Q: The target is D-alanine--poly(phosphoribitol) ligase subunit 2 from Paenibacillus.

Target sequence: MDMKLAENITAIVGRLLRLSEAVDPDTDLALLGLDSMSAVGLVVELEAVFDIAFEDDELLLKHFDTIRKIAAKVEQKRALAG

Starting binder: PELKIIRAMYRLLRAYNEELERELRESGDRDEALERLRIESEEIIMRFEDAFENGDLDDEKIAELRELARPFFEALDRFRRERR

Predicted complex (target, then binder):
Amino acid sequence: MDMKLAENITAIVGRLLRLSEAVDPDTDLALLGLDSMSAVGLVVELEAVFDIAFEDDELLLKHFDTIRKIAAKVEQKRALAG
Amino acid sequence: PELKIIRAMYRLLRAYNEELERELRESGDRDEALERLRIESEEIIMRFEDAFENGDLDDEKIAELRELARPFFEALDRFRRERR
């Protein structure tokens, strides 16, 4: 996992969910308040910040369980964009 | 930005509809809750598609679509949480 990428994603998620503490990469984000509505906002922000495009089946909430999962997906999409 | 969010909501609705259809088939069409969610998602998708075909998605229409989808996403999230 790219540590700088993970730090950026953690900051985005923390701001989106209004969290005051650092988020462990393996913490279930649903327990921190992530839901389908907020995941839509997360997807749009990730696409803009990292200049990537998700496929439709990649938008499902289950793909956003943890910071680690999100980081892996963003890494994958960035490699395809590059 | 609001248009990007509403288009992302549409894409998510379609993805969930496809997932619900698959799960319903795997259950042998025996899950009433899955069937209700699938039907609801189709109805909301049609409302989004009608709005997109009109071509003029002003702020009022975007807000309308968002509020239409919100209770569905909340119900779906609740359903998934109960099945975890």
């Amino acid at each position: 996992m790219d540590m700088k990428l993970a730090e950026n994603i953690t900051a985005i998620v923390g701001r989106l969910l209004r969290l005051s503490e650092a988020v462990d990469p393996d913490t279930d984000l649903a327990l921190l308040g992530l839901d389908s509505m907020s995941a839509v906002g997360l997807v749009v922000e990730l696409e803009a910040v990292f200049d990537i495009a998700f496929e439709d089946d990649e938008l499902l909430l289950k793909h956003f369980d943890t910071i680690r999962k999100i980081a892996a997906k963003v890494e994958q999409k960035r490699a395809l964009a590059g | 930005p609001e248009l990007k969010i509403i288009r992302a909501m549409y894409r998510l609705l379609r993805a969930y509809n496809e997932e619900l259809e698959r799960e319903l088939r795997e259950s042998g069409d025996r899950d009433e809750a899955l069937e209700r969610l699938r039907i609801e998602s189709e109805e909301i998708i049609m409302r989004f598609e009608d709005a997109f075909e009109n071509g003029d998605l002003d702020d009022e229409k975007i807000a309308e679509l968002r509020e239409l989808a919100r209770p569905f996403f909340e119900a779906l999230d609740r359903f998934r949480r109960e099945r975890r």

A: All structures and binding changes here are computed predictions, not lab measurements.

Q: Does mutating the binder's Phe73 to Asn improve binding?

A: No, it is a large predicted regression. Phe73, on helix 3, rests against the target's Ser36 and Met37. Asn still touches both and adds a backbone hydrogen bond to Ser36, but the binder's Tyr16 loses its own bond to that serine, and helix 1 loses some packing. The aromatic ring may help seat the wider interface. Phe73 stays.

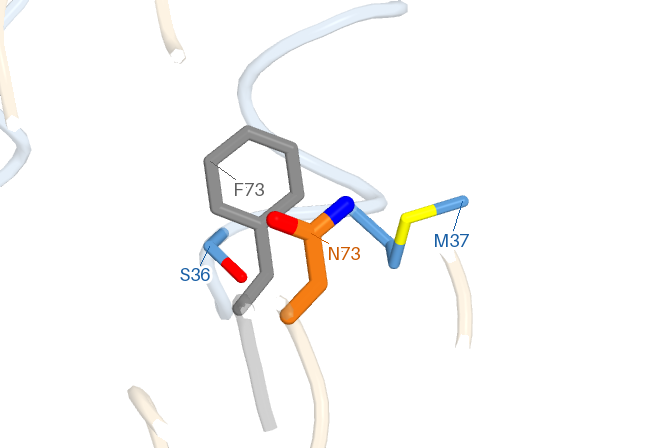
Phe73 to Asn beside target Ser36 and Met37, with the old side chain gray, the new one orange and target residues blue. These views use one predicted model apiece and draw its polar contacts as dashes; the text goes by what most predictions agree on, which may be fewer bonds.

Q: How is binding affected by Arg70 to Tyr in the binder?

A: It isn't, really, in the prediction. Either side chain lies against the target's Met37 from helix 3, which suggests that this contact does not need a positive charge. Arg70 is retained.

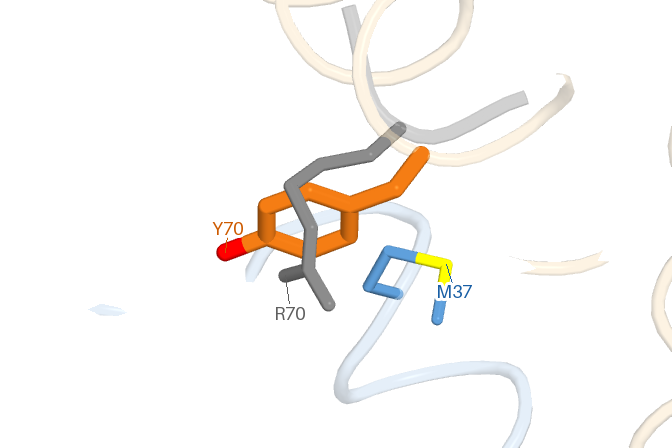
Arg70 to Tyr beside target Met37.

Q: What does the binder's Ala8 to Trp do to binding?

A: Decline, and a steep one is predicted. Ala8, on helix 1, only grazes the target's Val40, Val44 and Leu59. Trp presses against target Val43, Val44, Phe54 and Leu59, but binder Arg11 stops packing against target Asp56, and binder Tyr16 loses its bond to target Ser36. The double ring is probably too bulky for this spot, and it is dropped.

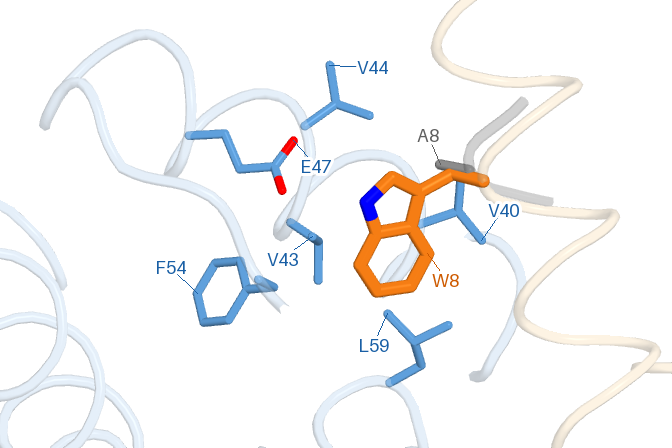
Ala8 to Trp among target Val40, Val43, Val44, Phe54 and Leu59.

Q: Would you expect Ala8 to Thr to loosen the binder's hold?

A: No, it is predicted to tighten it. Where alanine hardly reaches the target, threonine nestles against its Val40, Val43 and Val44, with no contacts lost elsewhere. A small branched side chain seems to fill the space beside these valines without crowding. Thr8 becomes part of the best design so far.

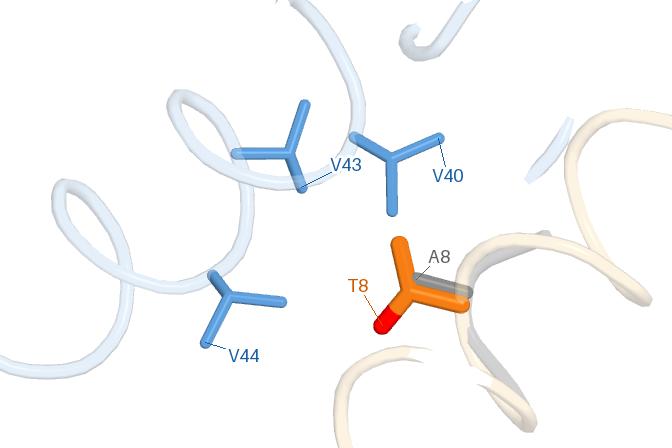
Ala8 to Thr beside target Val40, Val43 and Val44.

Q: On that design, is binder Tyr16 to Lys an improvement?

A: No, predicted binding regresses. From helix 1, Tyr16 lies on the target's Leu60 and hydrogen-bonds to its Ser36 and the backbone of its Leu61. Lys keeps only the serine bond, and binder Lys4 and Ile5 slip off target Val44. A flexible chain apparently cannot replace a ring that both packs and positions a hydroxyl. Tyr16 stays.

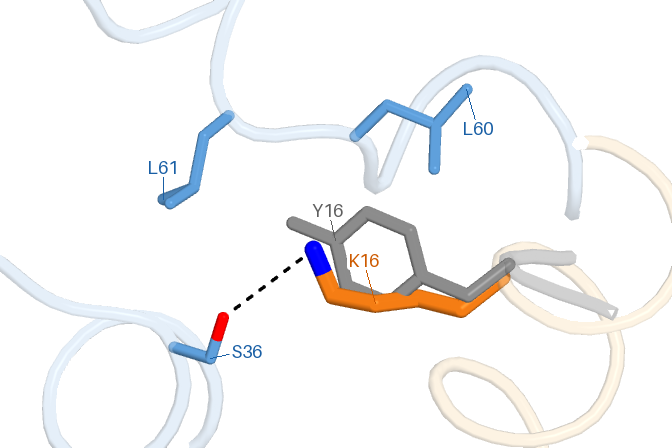
Tyr16 to Lys near target Ser36, Leu60 and Leu61.

Q: How does binding respond to Lys4 to Arg in the binder?

A: Hardly at all, as modelled. Both residues lean on the target's Val44 from helix 1, and both are long and positively charged, so they plausibly do the same job. Lys4 remains.

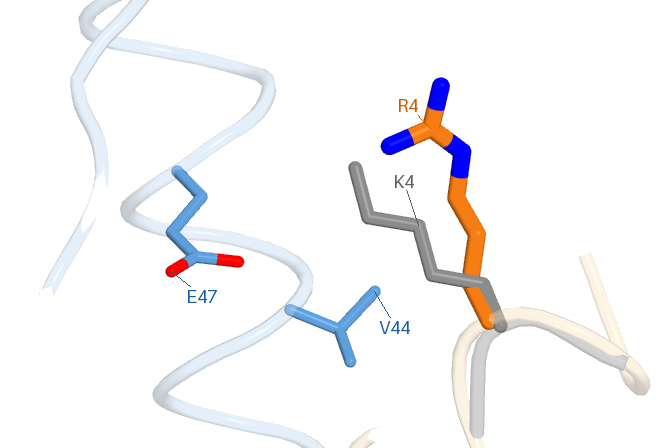
Lys4 to Arg near target Val44 and Glu47.

Q: Sum up the effect of binder Phe73 to His.

A: Decline, by a wide predicted margin. His keeps the packing against target Ser36 and Met37 and adds hydrogen bonding to the serine. Helix 1 contacts shift, though: binder Leu12 trades target Leu60 for Ala39 and Val40, while binder Ile5 and Ala15 lose packing. A smaller, polar ring seems a poor substitute, so Phe73 is kept.

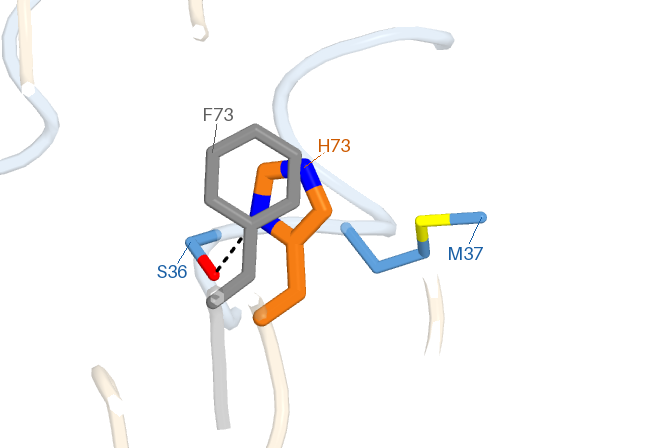
Phe73 to His beside target Ser36 and Met37.

Q: Would Tyr16 to Trp weaken the binder's grip?

A: Yes, the computed grip weakens. Trp still covers target Leu60 but loses tyrosine's hydrogen bonds to target Ser36 and Leu61. The salt bridge from binder Glu19 to target Lys62 also goes. Together with the lysine result, this suggests that tyrosine's shape and hydroxyl matter as a pair. Trp is set aside.

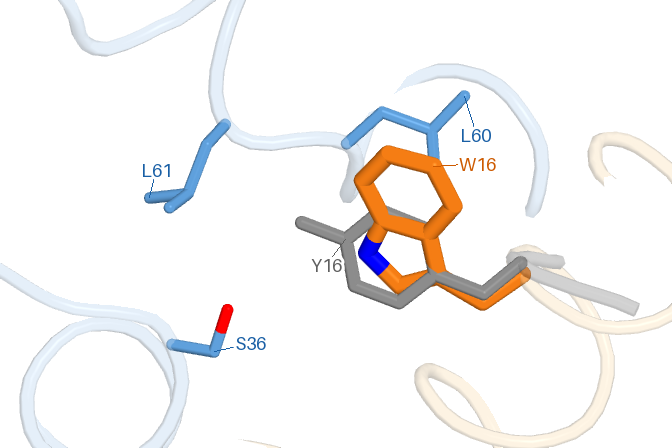
Tyr16 to Trp near target Ser36, Leu60 and Leu61.

Q: Does Arg70 to Trp make a better binder?

A: No, it is predicted to make a worse one. Trp touches target Met37 just as Arg does, so the contacts do not explain the drop. Since Tyr is tolerated, the larger ring may be the difficulty. Arg70 stays.

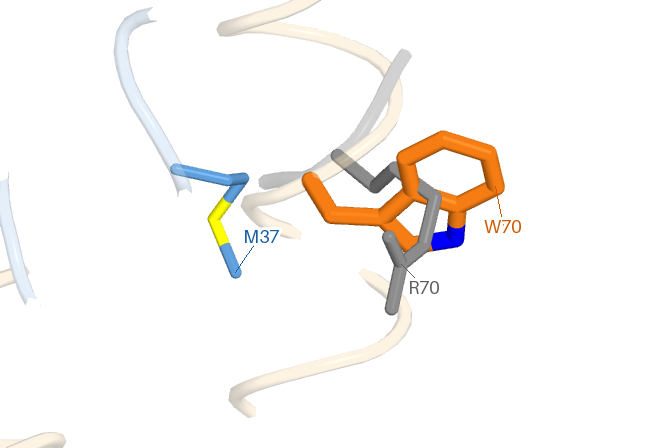
Arg70 to Trp beside target Met37.

Q: The next step is binder Arg84 to Lys. How is binding affected?

A: There is no real predicted change. Arg84, in the loop ending the binder, forms a salt bridge with target Asp28, whereas Lys makes no lasting contact. That bridge appears to contribute little. The best design so far keeps Arg84.

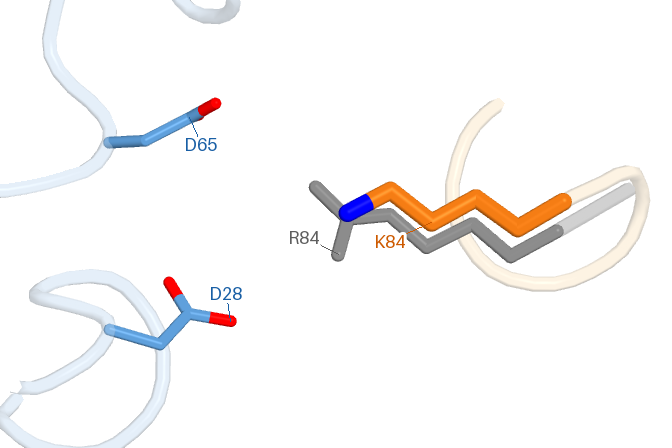
Arg84 to Lys with target Asp28 and Asp65.

Q: What verdict describes binding after the binder's Leu12 to Arg?

A: Decline, and the predicted fall is large. Leu12, on helix 1, sits against the target's Leu59 and Leu60. Arg hydrogen-bonds to the target backbone at Ser36 and Leu59 and touches Val40 and Leu59, but leaves Leu60, as does binder Ala15. Burying a charge in this hydrophobic patch likely costs more than the new bonds repay. Arg is discarded.

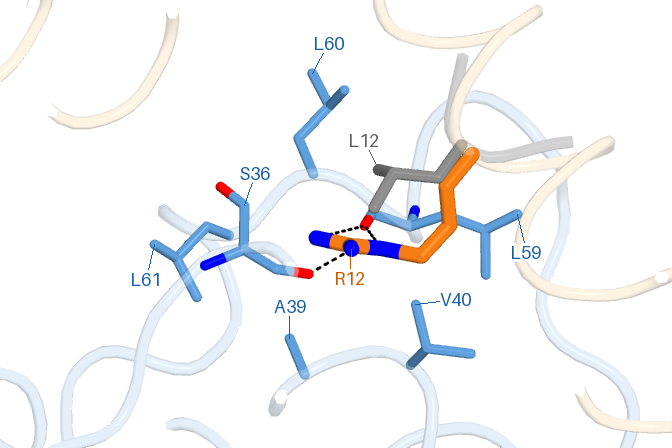
Leu12 to Arg among target Ser36, Val40, Leu59 and Leu60.

Q: Do you expect Glu19 to Ala to loosen the binder's hold?

A: Yes, the modelled hold loosens. Glu19, on helix 1, pairs with the target's Lys62, while Ala only brushes its Leu60. Binder Ala15 also loses target Leu60, and binder Tyr16 its bond to target Ser36. The salt bridge may anchor this stretch of helix. Glu19 stays.

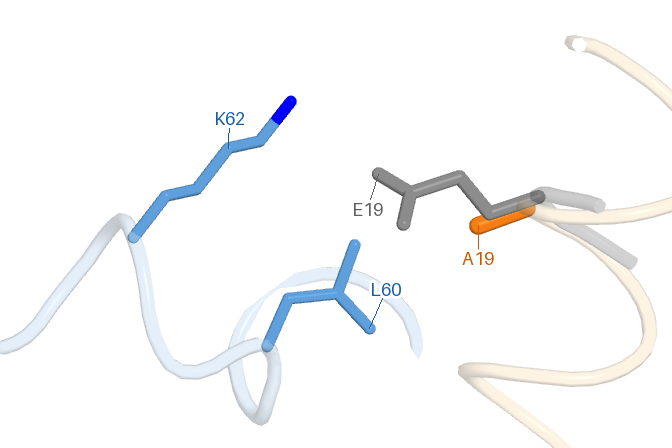
Glu19 to Ala near target Leu60 and Lys62.

Q: Is binder Asp77 to Gly an improvement?

A: No, a major regression is predicted. Although Asp77, on helix 3, sits near the like-charged target Asp35, it fits against target Ser36 and hydrogen-bonds to its side chain and backbone. Gly has no stable contact, and binder Tyr16 loses its serine bond too. Those bonds probably outweigh the repulsion, and glycine may also weaken the helix. Asp77 remains.

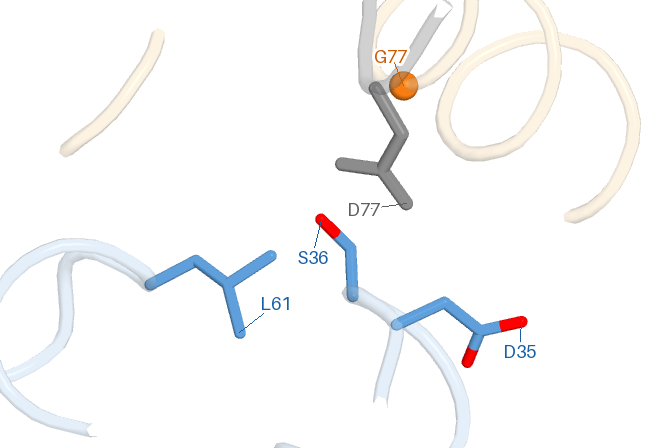
Asp77 to Gly near target Asp35, Ser36 and Leu61.

Q: How does the binder's Phe73 to Gln affect binding?

A: Very negatively, according to the prediction. Gln keeps target Met37 but swaps packing against target Ser36 for a backbone hydrogen bond. As with Asn and His, binder Leu12 comes off target Leu60. Every polar replacement tried fares far worse, pointing to a need for phenylalanine's hydrophobic ring, which stays.

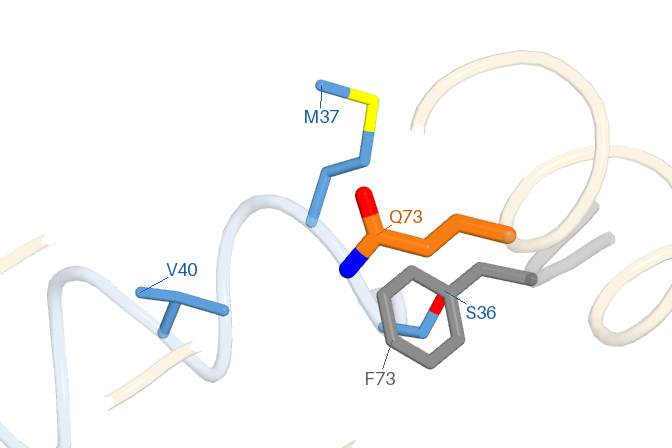
Phe73 to Gln near target Ser36, Met37 and Val40.

Q: Give me a verdict on the effect of binder Leu12 to Phe.

A: Improvement, in predicted binding. Phe keeps leucine's contacts with target Leu59 and Leu60 and extends to target Ala39, Val40 and Val43. Binder Glu19 also settles against Leu60. Unlike Arg, the ring adds reach without charge, and it seems to fill the hydrophobic space between the target's helix and loop. Phe12 joins Thr8 in the best design so far.

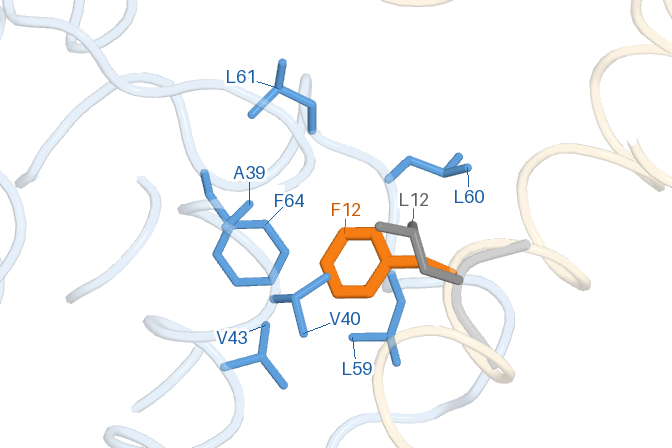
Leu12 to Phe among target Ala39, Val40, Val43, Leu59 and Leu60.

Q: Would Glu19 to Arg loosen this new binder's hold?

A: Yes, it is expected to loosen greatly. The salt bridge to target Lys62 gives way to neighboring positive charges, and the packing against target Leu60 is gone. Binder Ala15, Tyr16 and Arg84 lose contacts as well. With alanine also unfavorable, the position appears to want a negative charge. Glu19 is kept.

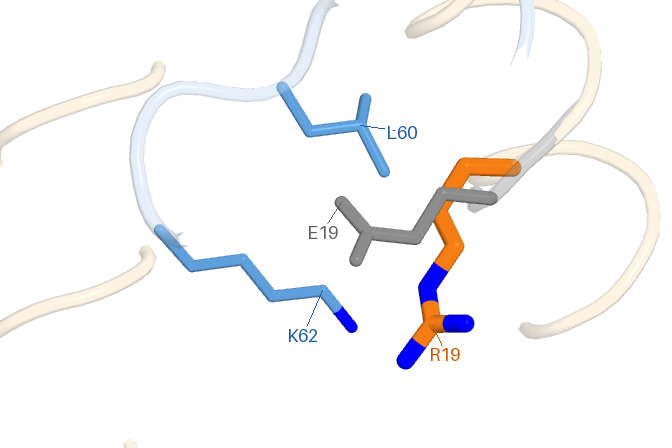
Glu19 to Arg near target Leu60 and Lys62.

Q: Does the binder mutation Arg70 to Glu improve things?

A: No, predicted binding is neither better nor worse. Glu rests on target Met37 as Arg does. Even reversing the charge makes little difference, presumably because the contact is nonpolar. Arg70 stays.

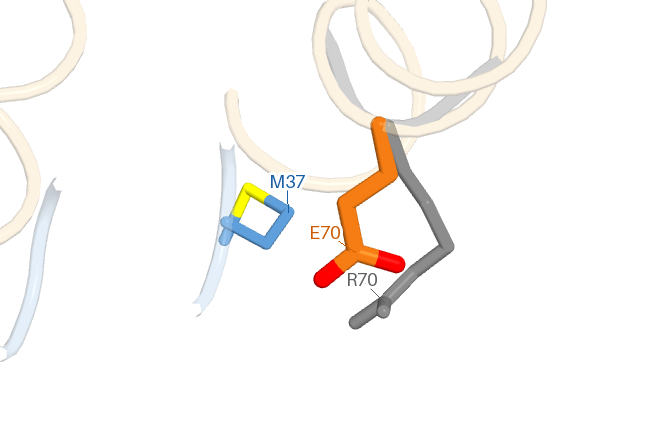
Arg70 to Glu beside target Met37.

Q: How is binding affected by the binder's Arg11 to Pro?

A: Negatively, with a large predicted loss. Arg11 forms salt bridges with the target's Glu47 and Asp56, hydrogen-bonds to its Phe54 backbone and touches its Leu59. Pro merely lies against Asp56 and Leu59. Losing that polar network is a likely cause, though proline may also distort helix 1. The mutation is not carried forward.

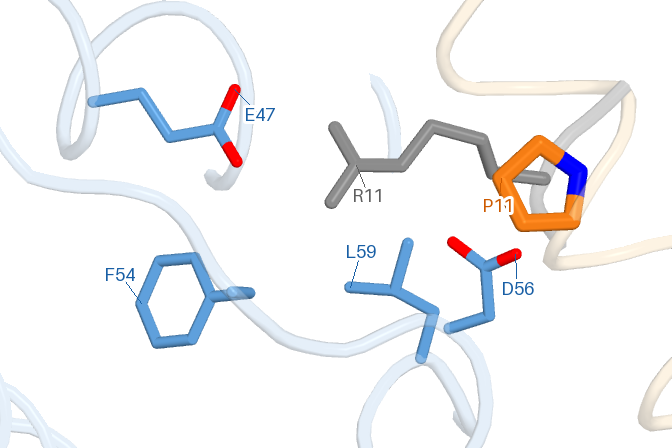
Arg11 to Pro among target Glu47, Phe54, Asp56 and Leu59.

Q: Which design is best overall?

A: The one carrying Ala8 to Thr and Leu12 to Phe. It is predicted to bind far better than the start, and its interface is modelled with confidence.

Final binder: PELKIIRTMYRFLRAYNEELERELRESGDRDEALERLRIESEEIIMRFEDAFENGDLDDEKIAELRELARPFFEALDRFRRERR

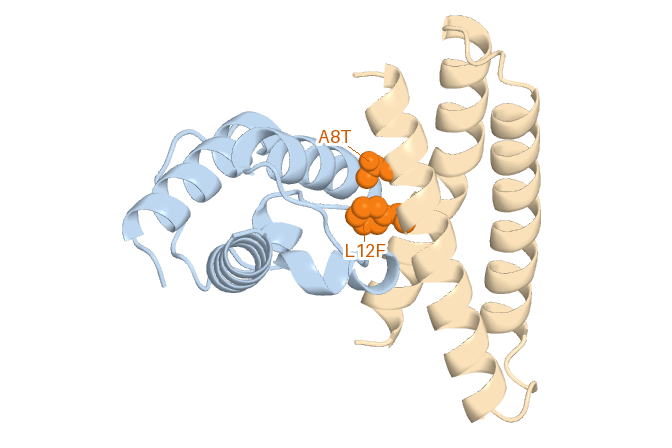
The final complex, with the target pale blue, the binder pale orange and the changed side chains, Thr8 and Phe12, as orange spheres.

Q: What does this target want from a binder?

A: The predictions favor snug packing from helix 1 against the target's hydrophobic patch. Binder position 8 suits a small branched residue, Thr, against target Val40, Val43 and Val44. Position 12 suits a large nonpolar one, Phe, reaching from target Ala39 to Leu60. On helix 3, they favor Phe73 against target Ser36 and Met37.

Around that core, they favor matched polar partners: binder Arg11 for target Glu47 and Asp56, binder Glu19 for target Lys62, and binder Tyr16 and Asp77 hydrogen-bonding to target Ser36. Binder positions 4 and 84 tolerate a swap between Lys and Arg, and position 70 accepts Tyr or Glu.

They disfavor Trp at binder positions 8, 16 and 70, positive charge at 12, 16 and 19, polar replacements at 73, and stripping out the polar contacts with Pro11, Ala19 or Gly77. A mutation that gains contacts locally can still lower predicted binding when others are lost across the interface.